# Reshaping an antibody against a Desulfoluna STAS domain protein

The target was a STAS domain-containing protein from Desulfoluna, and the sequence used may represent just one domain of it. The site was a mostly helical surface, rich in lysines, with polar and hydrophobic side chains between them.

Target sequence: MDSRLSGIAEKYRKNHLDGLGEEEILQDIFNLLEEVDEREKEISWAKRRIKELEREKKGESKVGRTRTAMWAIRGFTAENRLYVKMAGEFDYKGAKQFSNHILTVLDSLRSECDVIVDISRIRENGDKKNAFHIRKVACTLAQMNVSRVIRIAEGMPRGVKEMVDGIFEEVGLTIFDVSTLNDASDLLKKEKHHLRI

The binder was an antibody Fv with a heavy chain (HC) and a light chain (LC), each numbered sequentially. Residues without a chain label belong to the target.

Starting design: VH: QVQLVQSGAEVKKPGASVKVSCKVSGYSITRFEIHWVRQAPGKGLEWMGGFGFWLPGPIYAQKFQGRVTMTEDTSTDTAYMELSSLRSEDTAVYYCATLDHDDDDDNDSAPWGQGTLVTVSS VL: QSVVTQPPSVSAAPGQKVTISCSGSSSDPDYTVVSWYQQLPGTAPKLLIYDDDDRPSGIPDRFSGSKSGTSATLGITGLQTGDEADYYCGTLDLELYIAVFGGGTKLTVL

Predicted structure:
Amino acid sequence: MDSRLSGIAEKYRKNHLDGLGEEEILQDIFNLLEEVDEREKEISWAKRRIKELEREKKGESKVGRTRTAMWAIRGFTAENRLYVKMAGEFDYKGAKQFSNHILTVLDSLRSECDVIVDISRIRENGDKKNAFHIRKVACTLAQMNVSRVIRIAEGMPRGVKEMVDGIFEEVGLTIFDVSTLNDASDLLKKEKHHLRI
Amino acid sequence: QVQLVQSGAEVKKPGASVKVSCKVSGYSITRFEIHWVRQAPGKGLEWMGGFGFWLPGPIYAQKFQGRVTMTEDTSTDTAYMELSSLRSEDTAVYYCATLDHDDDDDNDSAPWGQGTLVTVSS
Amino acid sequence: QSVVTQPPSVSAAPGQKVTISCSGSSSDPDYTVVSWYQQLPGTAPKLLIYDDDDRPSGIPDRFSGSKSGTSATLGITGLQTGDEADYYCGTLDLELYIAVFGGGTKLTVL
Repeated sequence: MDSRLSGIAEKYRKNHLDGLGEEEILQDIFNLLEEVDEREKEISWAKRRIKELEREKKGESKVGRTRTAMWAIRGFTAENRLYVKMAGEFDYKGAKQFSNHILTVLDSLRSECDVIVDISRIRENGDKKNAFHIRKVACTLAQMNVSRVIRIAEGMPRGVKEMVDGIFEEVGLTIFDVSTLNDASDLLKKEKHHLRI
Repeated sequence: QVQLVQSGAEVKKPGASVKVSCKVSGYSITRFEIHWVRQAPGKGLEWMGGFGFWLPGPIYAQKFQGRVTMTEDTSTDTAYMELSSLRSEDTAVYYCATLDHDDDDDNDSAPWGQGTLVTVSS
Repeated sequence: QSVVTQPPSVSAAPGQKVTISCSGSSSDPDYTVVSWYQQLPGTAPKLLIYDDDDRPSGIPDRFSGSKSGTSATLGITGLQTGDEADYYCGTLDLELYIAVFGGGTKLTVL
């Protein structure tokens, strides 16, 4: 078994989720996804670990992939936060499956949640149909009065950025762009109220 | 699983209106676009319009523009289609449907309602 | 209103293959997806194919779909007497949020 997967497995055997920080859990989800991409024989193990984390903490976790794209989505019910990691090239079918997964996880969260999305590994795709599902997600976030949308987008393709920004502007949502996960963590530590007045 | 359950058959006179309901169970109605499709006896499927909360409003087929109104009540997860100024050629089975599908373990596929027969006769 | 054309009928013997065409949509194919529906007598339509070429769970792989430009095709192999039904294509324009059904094709299995 890969030592990274074994180390994560041991951590979650020893600890209840309540004893782990948000950032640590998010990093572990990301590391599990990397192992799935690198190790075909480890795919079923990673899926089992994600299902176990879902069972141990009230909330949803969704992982998906297509031939060209992959994603992980985790809701943290106690903190009222959504974490999303995306990579690759999304065509309409990938965008549709991803949007349905996000909507399912959002059902477990409350209004005024925070959204943290890492899209630093997304590649350009010219599928104009993607706008439909991006709009569906954006409208759902707007209806939930989402508190903050924090985007880790270093290296994001221009076409994807323009499409997403245009749609979020249409629904009245502000995206806070940051370069790193640490920058996102710093924004999460600030009080929400000063961002509204 | 997701189900669409429609209101019962109706008999109407020409010039009246009919309002057909479509209750979504299994998920919130806001997860779906609800489309209305009718089928006259012995005829094909005819799209009337669709509604979803991420749209600026309902979108109606040009043929029905001005006679049809589509609404949703999110508190009861129910969609409505109202057709006014009924004529005999409006006699049809009226379906609500989701025309979108995701074959995921957690989400069921694009169901159709069972249909509501509306008969317009004097 | 757009018109989408299907042949009015097709027929073939059990075990054979048929194709049903769907063409003439005025919508931009870059924004359009195609679905196929089976309707047995007295029942609501049933989804066979979505997103041009995908099958829902429970639909056998002898049903297939394809799309090229403004034209789409439903293929049915290994025909069974239970396949005798009306078949509709439906186009959905994801930019304009408009759907259009074809006129339907009656399949007779002889």

Every structure and outcome here was predicted by computation, and none was measured. In each round, a script made replacements in the best design so far, the parent, and the result was compared with that parent.

## Round 1: LC Asp30→Arg + Tyr31→Leu + Asp54→Glu + Leu94→Ser

These four replacements ranked far lower than the starting design. In the parent, LC Asp30 formed a salt bridge with Lys128, LC Tyr31 lay against the same lysine, and LC Asp54 paired with Lys93. LC Leu94 nestled against Tyr92, Lys129 and Phe132.

The variant could not be placed reliably on the target, so its contacts were unknown. Putting a positive charge beside Lys128 and shrinking a hydrophobic side chain were both plausible costs.

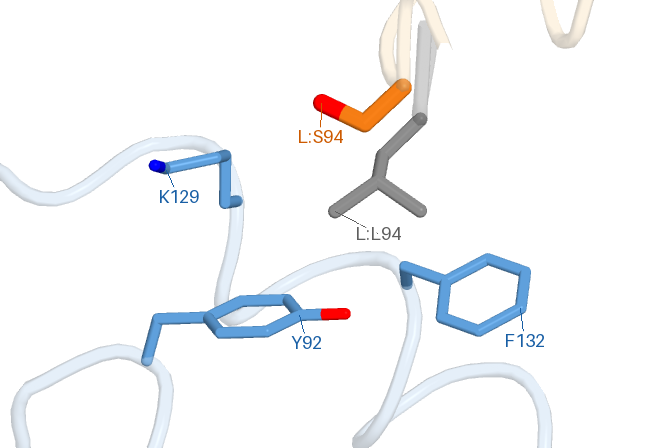
LC Leu94→Ser near Tyr92, Lys129 and Phe132, with the old side chain gray, the new one orange and target residues blue. In every panel, a dashed line is a polar contact in that particular model; the discussion ignores those that don't recur across predictions.

## Round 2: HC Arg31→Asn + LC Asp53→Trp

This pair was far inferior by the score. HC Arg31, in CDR-H1, had touched Leu103, hydrogen-bonded to Thr104 and formed a salt bridge with Asp107. LC Asp53, in CDR-L2, had paired with Lys93. The model gave no trustworthy arrangement for the new complex. Neither new residue carried a charge, so the loss of either ion pair could have contributed.

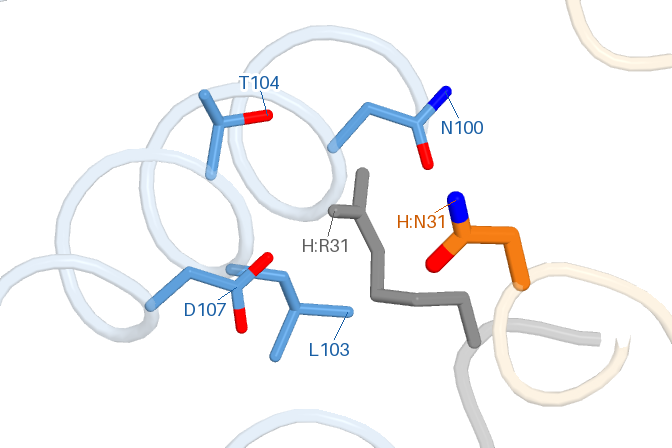
HC Arg31→Asn with Asn100, Leu103, Thr104 and Asp107.

## Round 3: HC His101→Tyr + Asn107→Phe

The ranking hardly moved, and the parent stayed. Both positions lay in CDR-H3. HC residue 101 kept its hydrogen bond to Lys96, which ran through the backbone and needed no particular side chain. HC Asn107 had only grazed Asn100 and Thr104, and phenylalanine found no lasting contact.

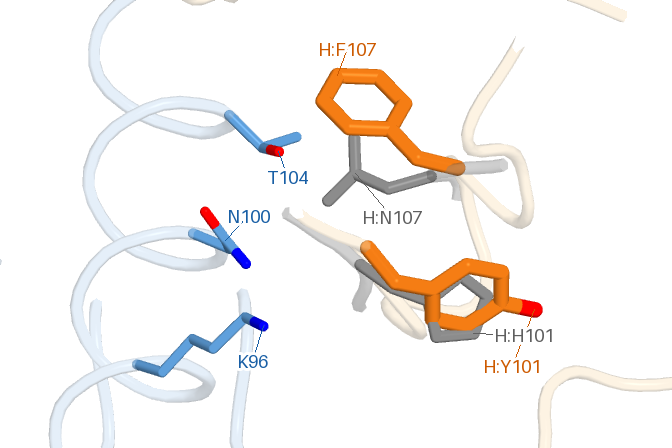
HC His101→Tyr + Asn107→Phe with Lys96, Asn100 and Thr104.

## Round 4: HC Trp54→Tyr + Asp102→Thr

This variant ranked higher and became the parent. In CDR-H2, HC Tyr54 kept tryptophan's packing against Lys136 and Cys139 but no longer reached Phe132. HC Thr102 only brushed Asn100, to which the aspartate had hydrogen-bonded, and HC Asp104 lost its bond to His101.

Meanwhile, HC Glu33 traded its contact with Phe132 for a salt bridge to Lys136. That ion pair may have helped, but with so much else lost, the contacts did not clearly explain the gain.

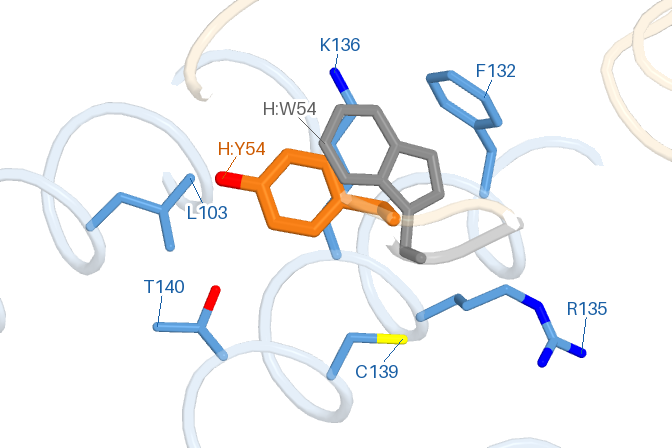
HC Trp54→Tyr with Leu103, Phe132, Arg135, Lys136, Cys139 and Thr140.

## Round 5: HC His101→Tyr + LC Tyr97→Asn

The two replacements ranked lower and were dropped. HC Tyr101 again preserved the backbone bond to Lys96. In CDR-L3, LC Tyr97 had rested on Phe132, whereas asparagine made no persistent contact. Since the HC replacement had appeared harmless in round 3, losing this aromatic pairing was the likelier cause.

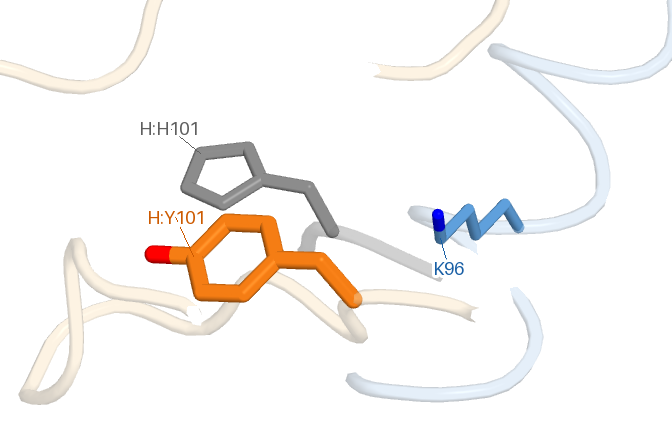
HC His101→Tyr beside Lys96.

## Round 6: HC Tyr54→Trp + Thr102→Tyr + Asn107→Phe + LC Tyr97→Phe

Superior by the score, this design took over as parent. HC Tyr102 packed against Lys96 and Asn100 and hydrogen-bonded to Lys136, where threonine had scarcely reached the target. A long ring with a polar tip seemed well suited to this spot.

The restored HC Trp54 held the same partners as tyrosine, Lys136 and Cys139, while HC Phe107 stayed clear of the interface. LC Phe97 kept the contact with Phe132, suggesting that a ring sufficed there. Position 102 changed most visibly, though its contribution was not isolated.

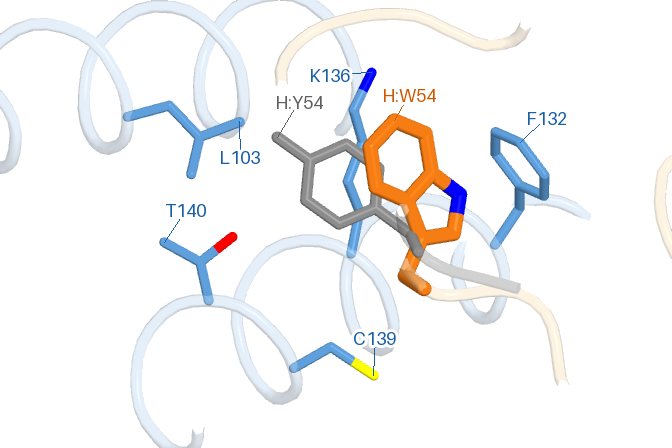
HC Tyr54→Trp with Leu103, Phe132, Lys136, Cys139 and Thr140.

## Round 7: HC Arg31→Pro + Phe53→Leu + Asp104→Glu + LC Leu94→Phe

The design fell far below its parent. No dependable complex was predicted, leaving only the old contacts to interpret. Proline could not reproduce the hydrogen bond and salt bridge of HC Arg31, and it may have constrained the loop. The other replacements altered HC Phe53 against Gln143, HC Asp104 paired with Lys62, and LC Leu94 in its hydrophobic patch. Any of them could have shared the blame.

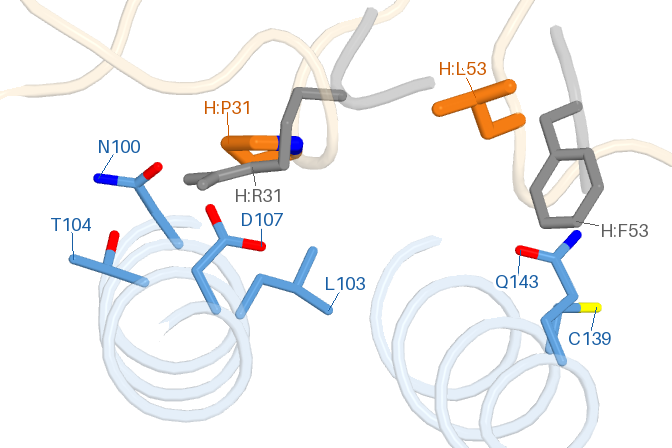
HC Arg31→Pro + Phe53→Leu with Asn100, Leu103, Thr104, Asp107, Cys139 and Gln143.

## Round 8: HC Thr30→Arg + His101→Tyr + Asp103→Ser + LC Thr32→Arg

This set ranked higher, and all four replacements were carried forward. HC Arg30 hydrogen-bonded to Gln143, where the shorter threonine had made no regular contact. HC Tyr101 retained the backbone bond, HC Ser103 gave up a faint contact with Gln97, and LC Arg32 skimmed Lys129 as threonine had.

Elsewhere, HC Tyr27 gained a hydrogen bond to Asp107 and HC Phe53 settled against Thr140. HC Tyr102 moved from Lys96 and Lys136 to Gln97 while keeping Asn100. The added bonds from CDR-H1 offered a plausible explanation for the gain.

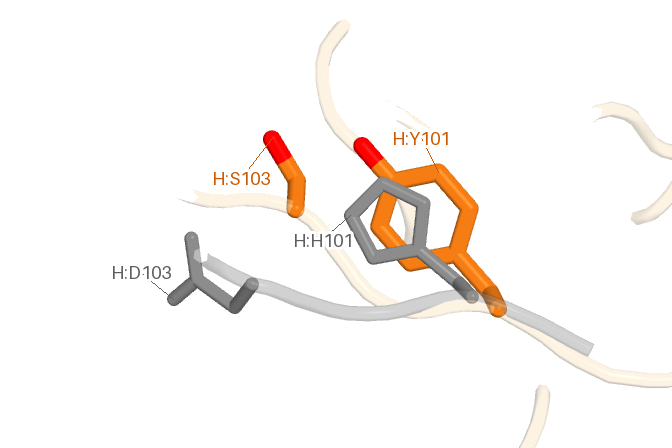
HC His101→Tyr + Asp103→Ser, with no target residue near enough to be drawn.

## Round 9: HC Arg30→Asn + Glu33→Ile + Gly52→Ala + LC Asp30→Gly

The result ranked about level with the parent, which was retained. HC Asn30 lost the hydrogen bond to Gln143, and HC Ile33 kept Phe132 but could not pair with Lys136. HC residue 52 remained out of contact. LC Gly30 surrendered the salt bridge to Lys128, but nearby LC Asp28 picked it up, perhaps cushioning the loss. None of the removed interactions looked indispensable.

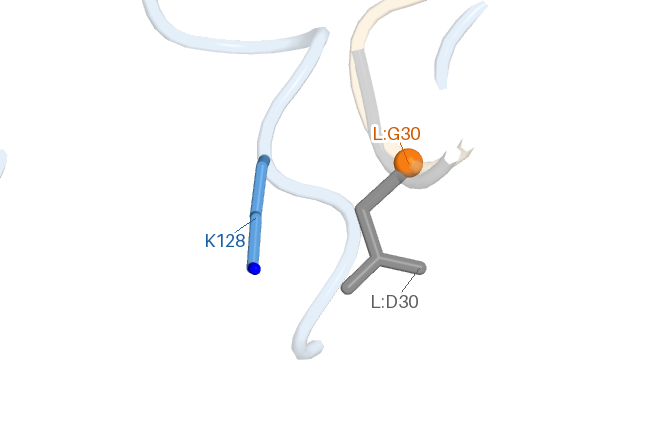
LC Asp30→Gly beside Lys128.

## Round 10: LC Val33→Ile + Ile98→Arg

By the score there was little to separate this variant from the parent, and it was not kept. LC Ile33 lay against Tyr92 and Lys129 just as valine had, and LC residue 98 made no stable contact in either form. Gains and losses elsewhere in the heavy chain apparently evened out.

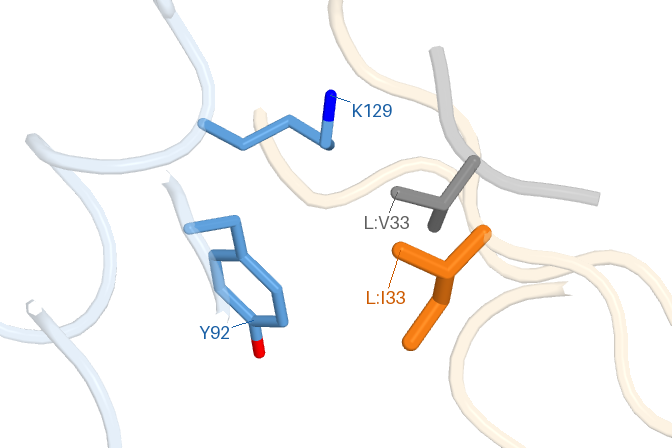
LC Val33→Ile with Tyr92 and Lys129.

## Round 11: HC Phe53→Leu + Tyr102→Asn + Asp106→Asn + LC Leu94→Thr

This combination was inferior by the score. HC Phe53 had covered Cys139, Thr140 and Gln143, while leucine made only a backbone hydrogen bond to Gln143. HC Asn102 kept Asn100 but lost Gln97, and neutral HC Asn106 forfeited the salt bridge to Lys62. Of leucine's three partners, LC Thr94 retained only Phe132. Three smaller side chains and a missing charge probably added up to a thinner interface.

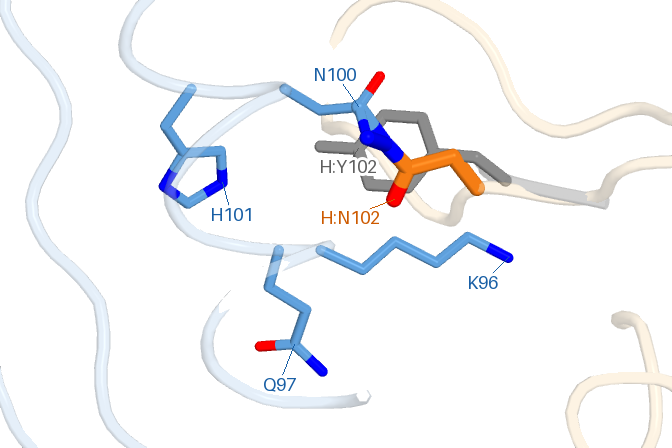
HC Tyr102→Asn with Lys96, Gln97, Asn100 and His101.

## Round 12: HC Tyr102→Leu + LC Tyr31→Gln + Val33→Phe + Asp54→Gln

These replacements ranked much lower. HC Leu102 lost tyrosine's hold on Gln97 and Asn100. LC Gln31 only grazed Lys128, where the ring had packed, and neighbouring LC Asp30 lost its salt bridge to that lysine. LC Gln54 still touched Lys93 but had no charge to pair with it. LC Phe33 kept valine's partners, so the contacts pointed mainly to the other three positions.

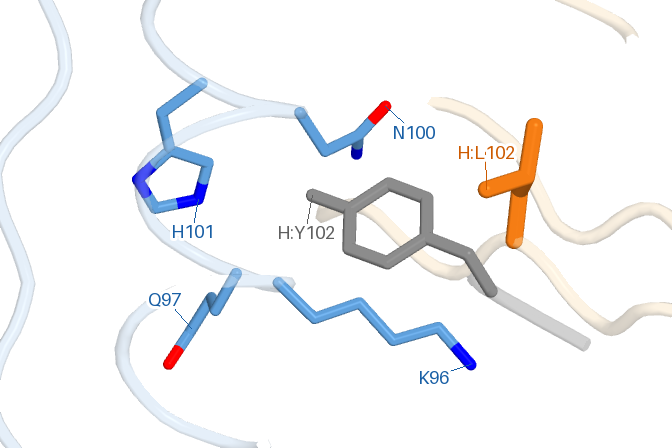
HC Tyr102→Leu with Lys96, Gln97, Asn100 and His101.

## Round 13: HC Arg31→Ser + Tyr102→Phe + LC Asp53→Gly + Leu94→Gln

The variant ranked well below the parent, by a large margin. HC Arg31 had engaged Asn100, Leu103, Thr104 and Asp107, but short, uncharged serine made only glancing contacts. HC Phe102 kept Asn100 without Gln97, LC Gly53 lost the salt bridge to Lys93, and LC Gln94 slipped off Phe132. All three substitutes tried for HC Arg31 had now accompanied steep falls, suggesting an anchoring role, although it was never replaced alone.

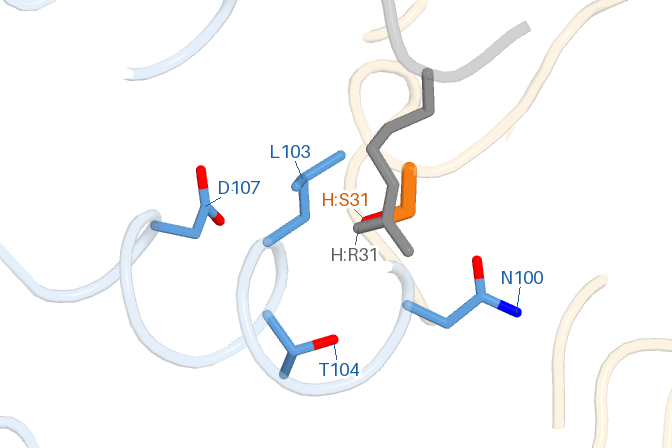
HC Arg31→Ser with Asn100, Leu103, Thr104 and Asp107.

## Round 14: HC Gly57→Glu + LC Val33→Ile

This pair ranked about the same, leaving the parent in place. HC residue 57 had no consistent target contact before or after, so the new charge found no partner. LC Ile33 again matched valine against Tyr92 and Lys129.

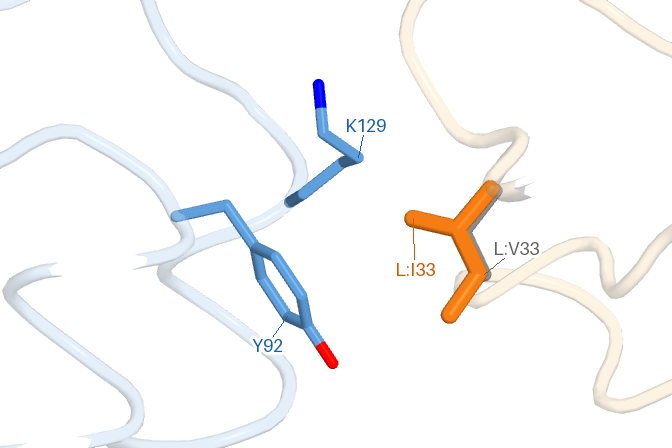
LC Val33→Ile beside Tyr92 and Lys129.

## The final design

The best design came from round 8. It ranked far higher than the start, and its interface was predicted with confidence. Its net replacements were HC Thr30→Arg + His101→Tyr + Asp102→Tyr + Asp103→Ser + Asn107→Phe and LC Thr32→Arg + Tyr97→Phe.

Final sequence: VH: QVQLVQSGAEVKKPGASVKVSCKVSGYSIRRFEIHWVRQAPGKGLEWMGGFGFWLPGPIYAQKFQGRVTMTEDTSTDTAYMELSSLRSEDTAVYYCATLDYYSDDDFDSAPWGQGTLVTVSS VL: QSVVTQPPSVSAAPGQKVTISCSGSSSDPDYRVVSWYQQLPGTAPKLLIYDDDDRPSGIPDRFSGSKSGTSATLGITGLQTGDEADYYCGTLDLELFIAVFGGGTKLTVL

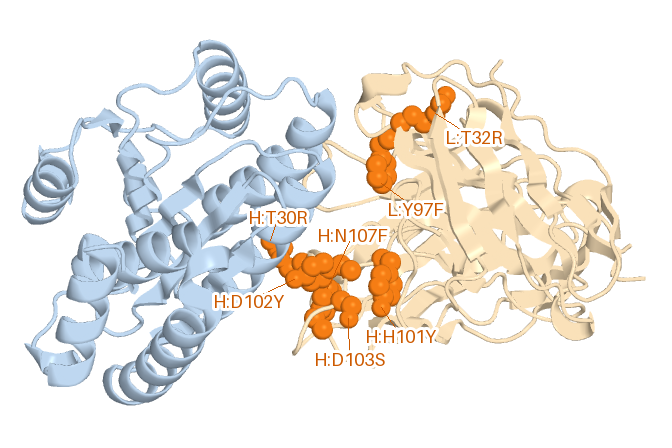
The whole final complex, with the target pale blue, the binder pale orange and side chains that differ from the start as orange spheres.

## What this target wants from a binder

Because replacements always came in groups, these preferences were inferred. The predictions favored a long, positive side chain at HC Arg31, reaching Asn100, Thr104 and Asp107. They also favored acidic residues facing the lysines: LC Asp53 and Asp54 at Lys93, HC Asp100 and LC Asp51 at Lys96, and HC Asp104 and Asp106 at Lys62.

Rings supplied much of the modelled packing: HC Phe53 over Cys139, Thr140 and Gln143, tryptophan or tyrosine at HC 54, HC Tyr102 against Gln97 and Asn100, and LC Tyr31 along Lys128. The patch formed by Tyr92, Lys129 and Phe132 suited leucine at LC 94, valine or isoleucine at LC 33, and an aromatic residue at LC 97.

There appeared to be more freedom at HC 101, which bonded through its backbone, and at positions with little contact, such as HC 57, HC 107 and LC 98. The predictions argued against replacing HC Arg31, neutralizing the acids facing Lys93, and exchanging the packing rings or LC Leu94 for smaller or more polar side chains.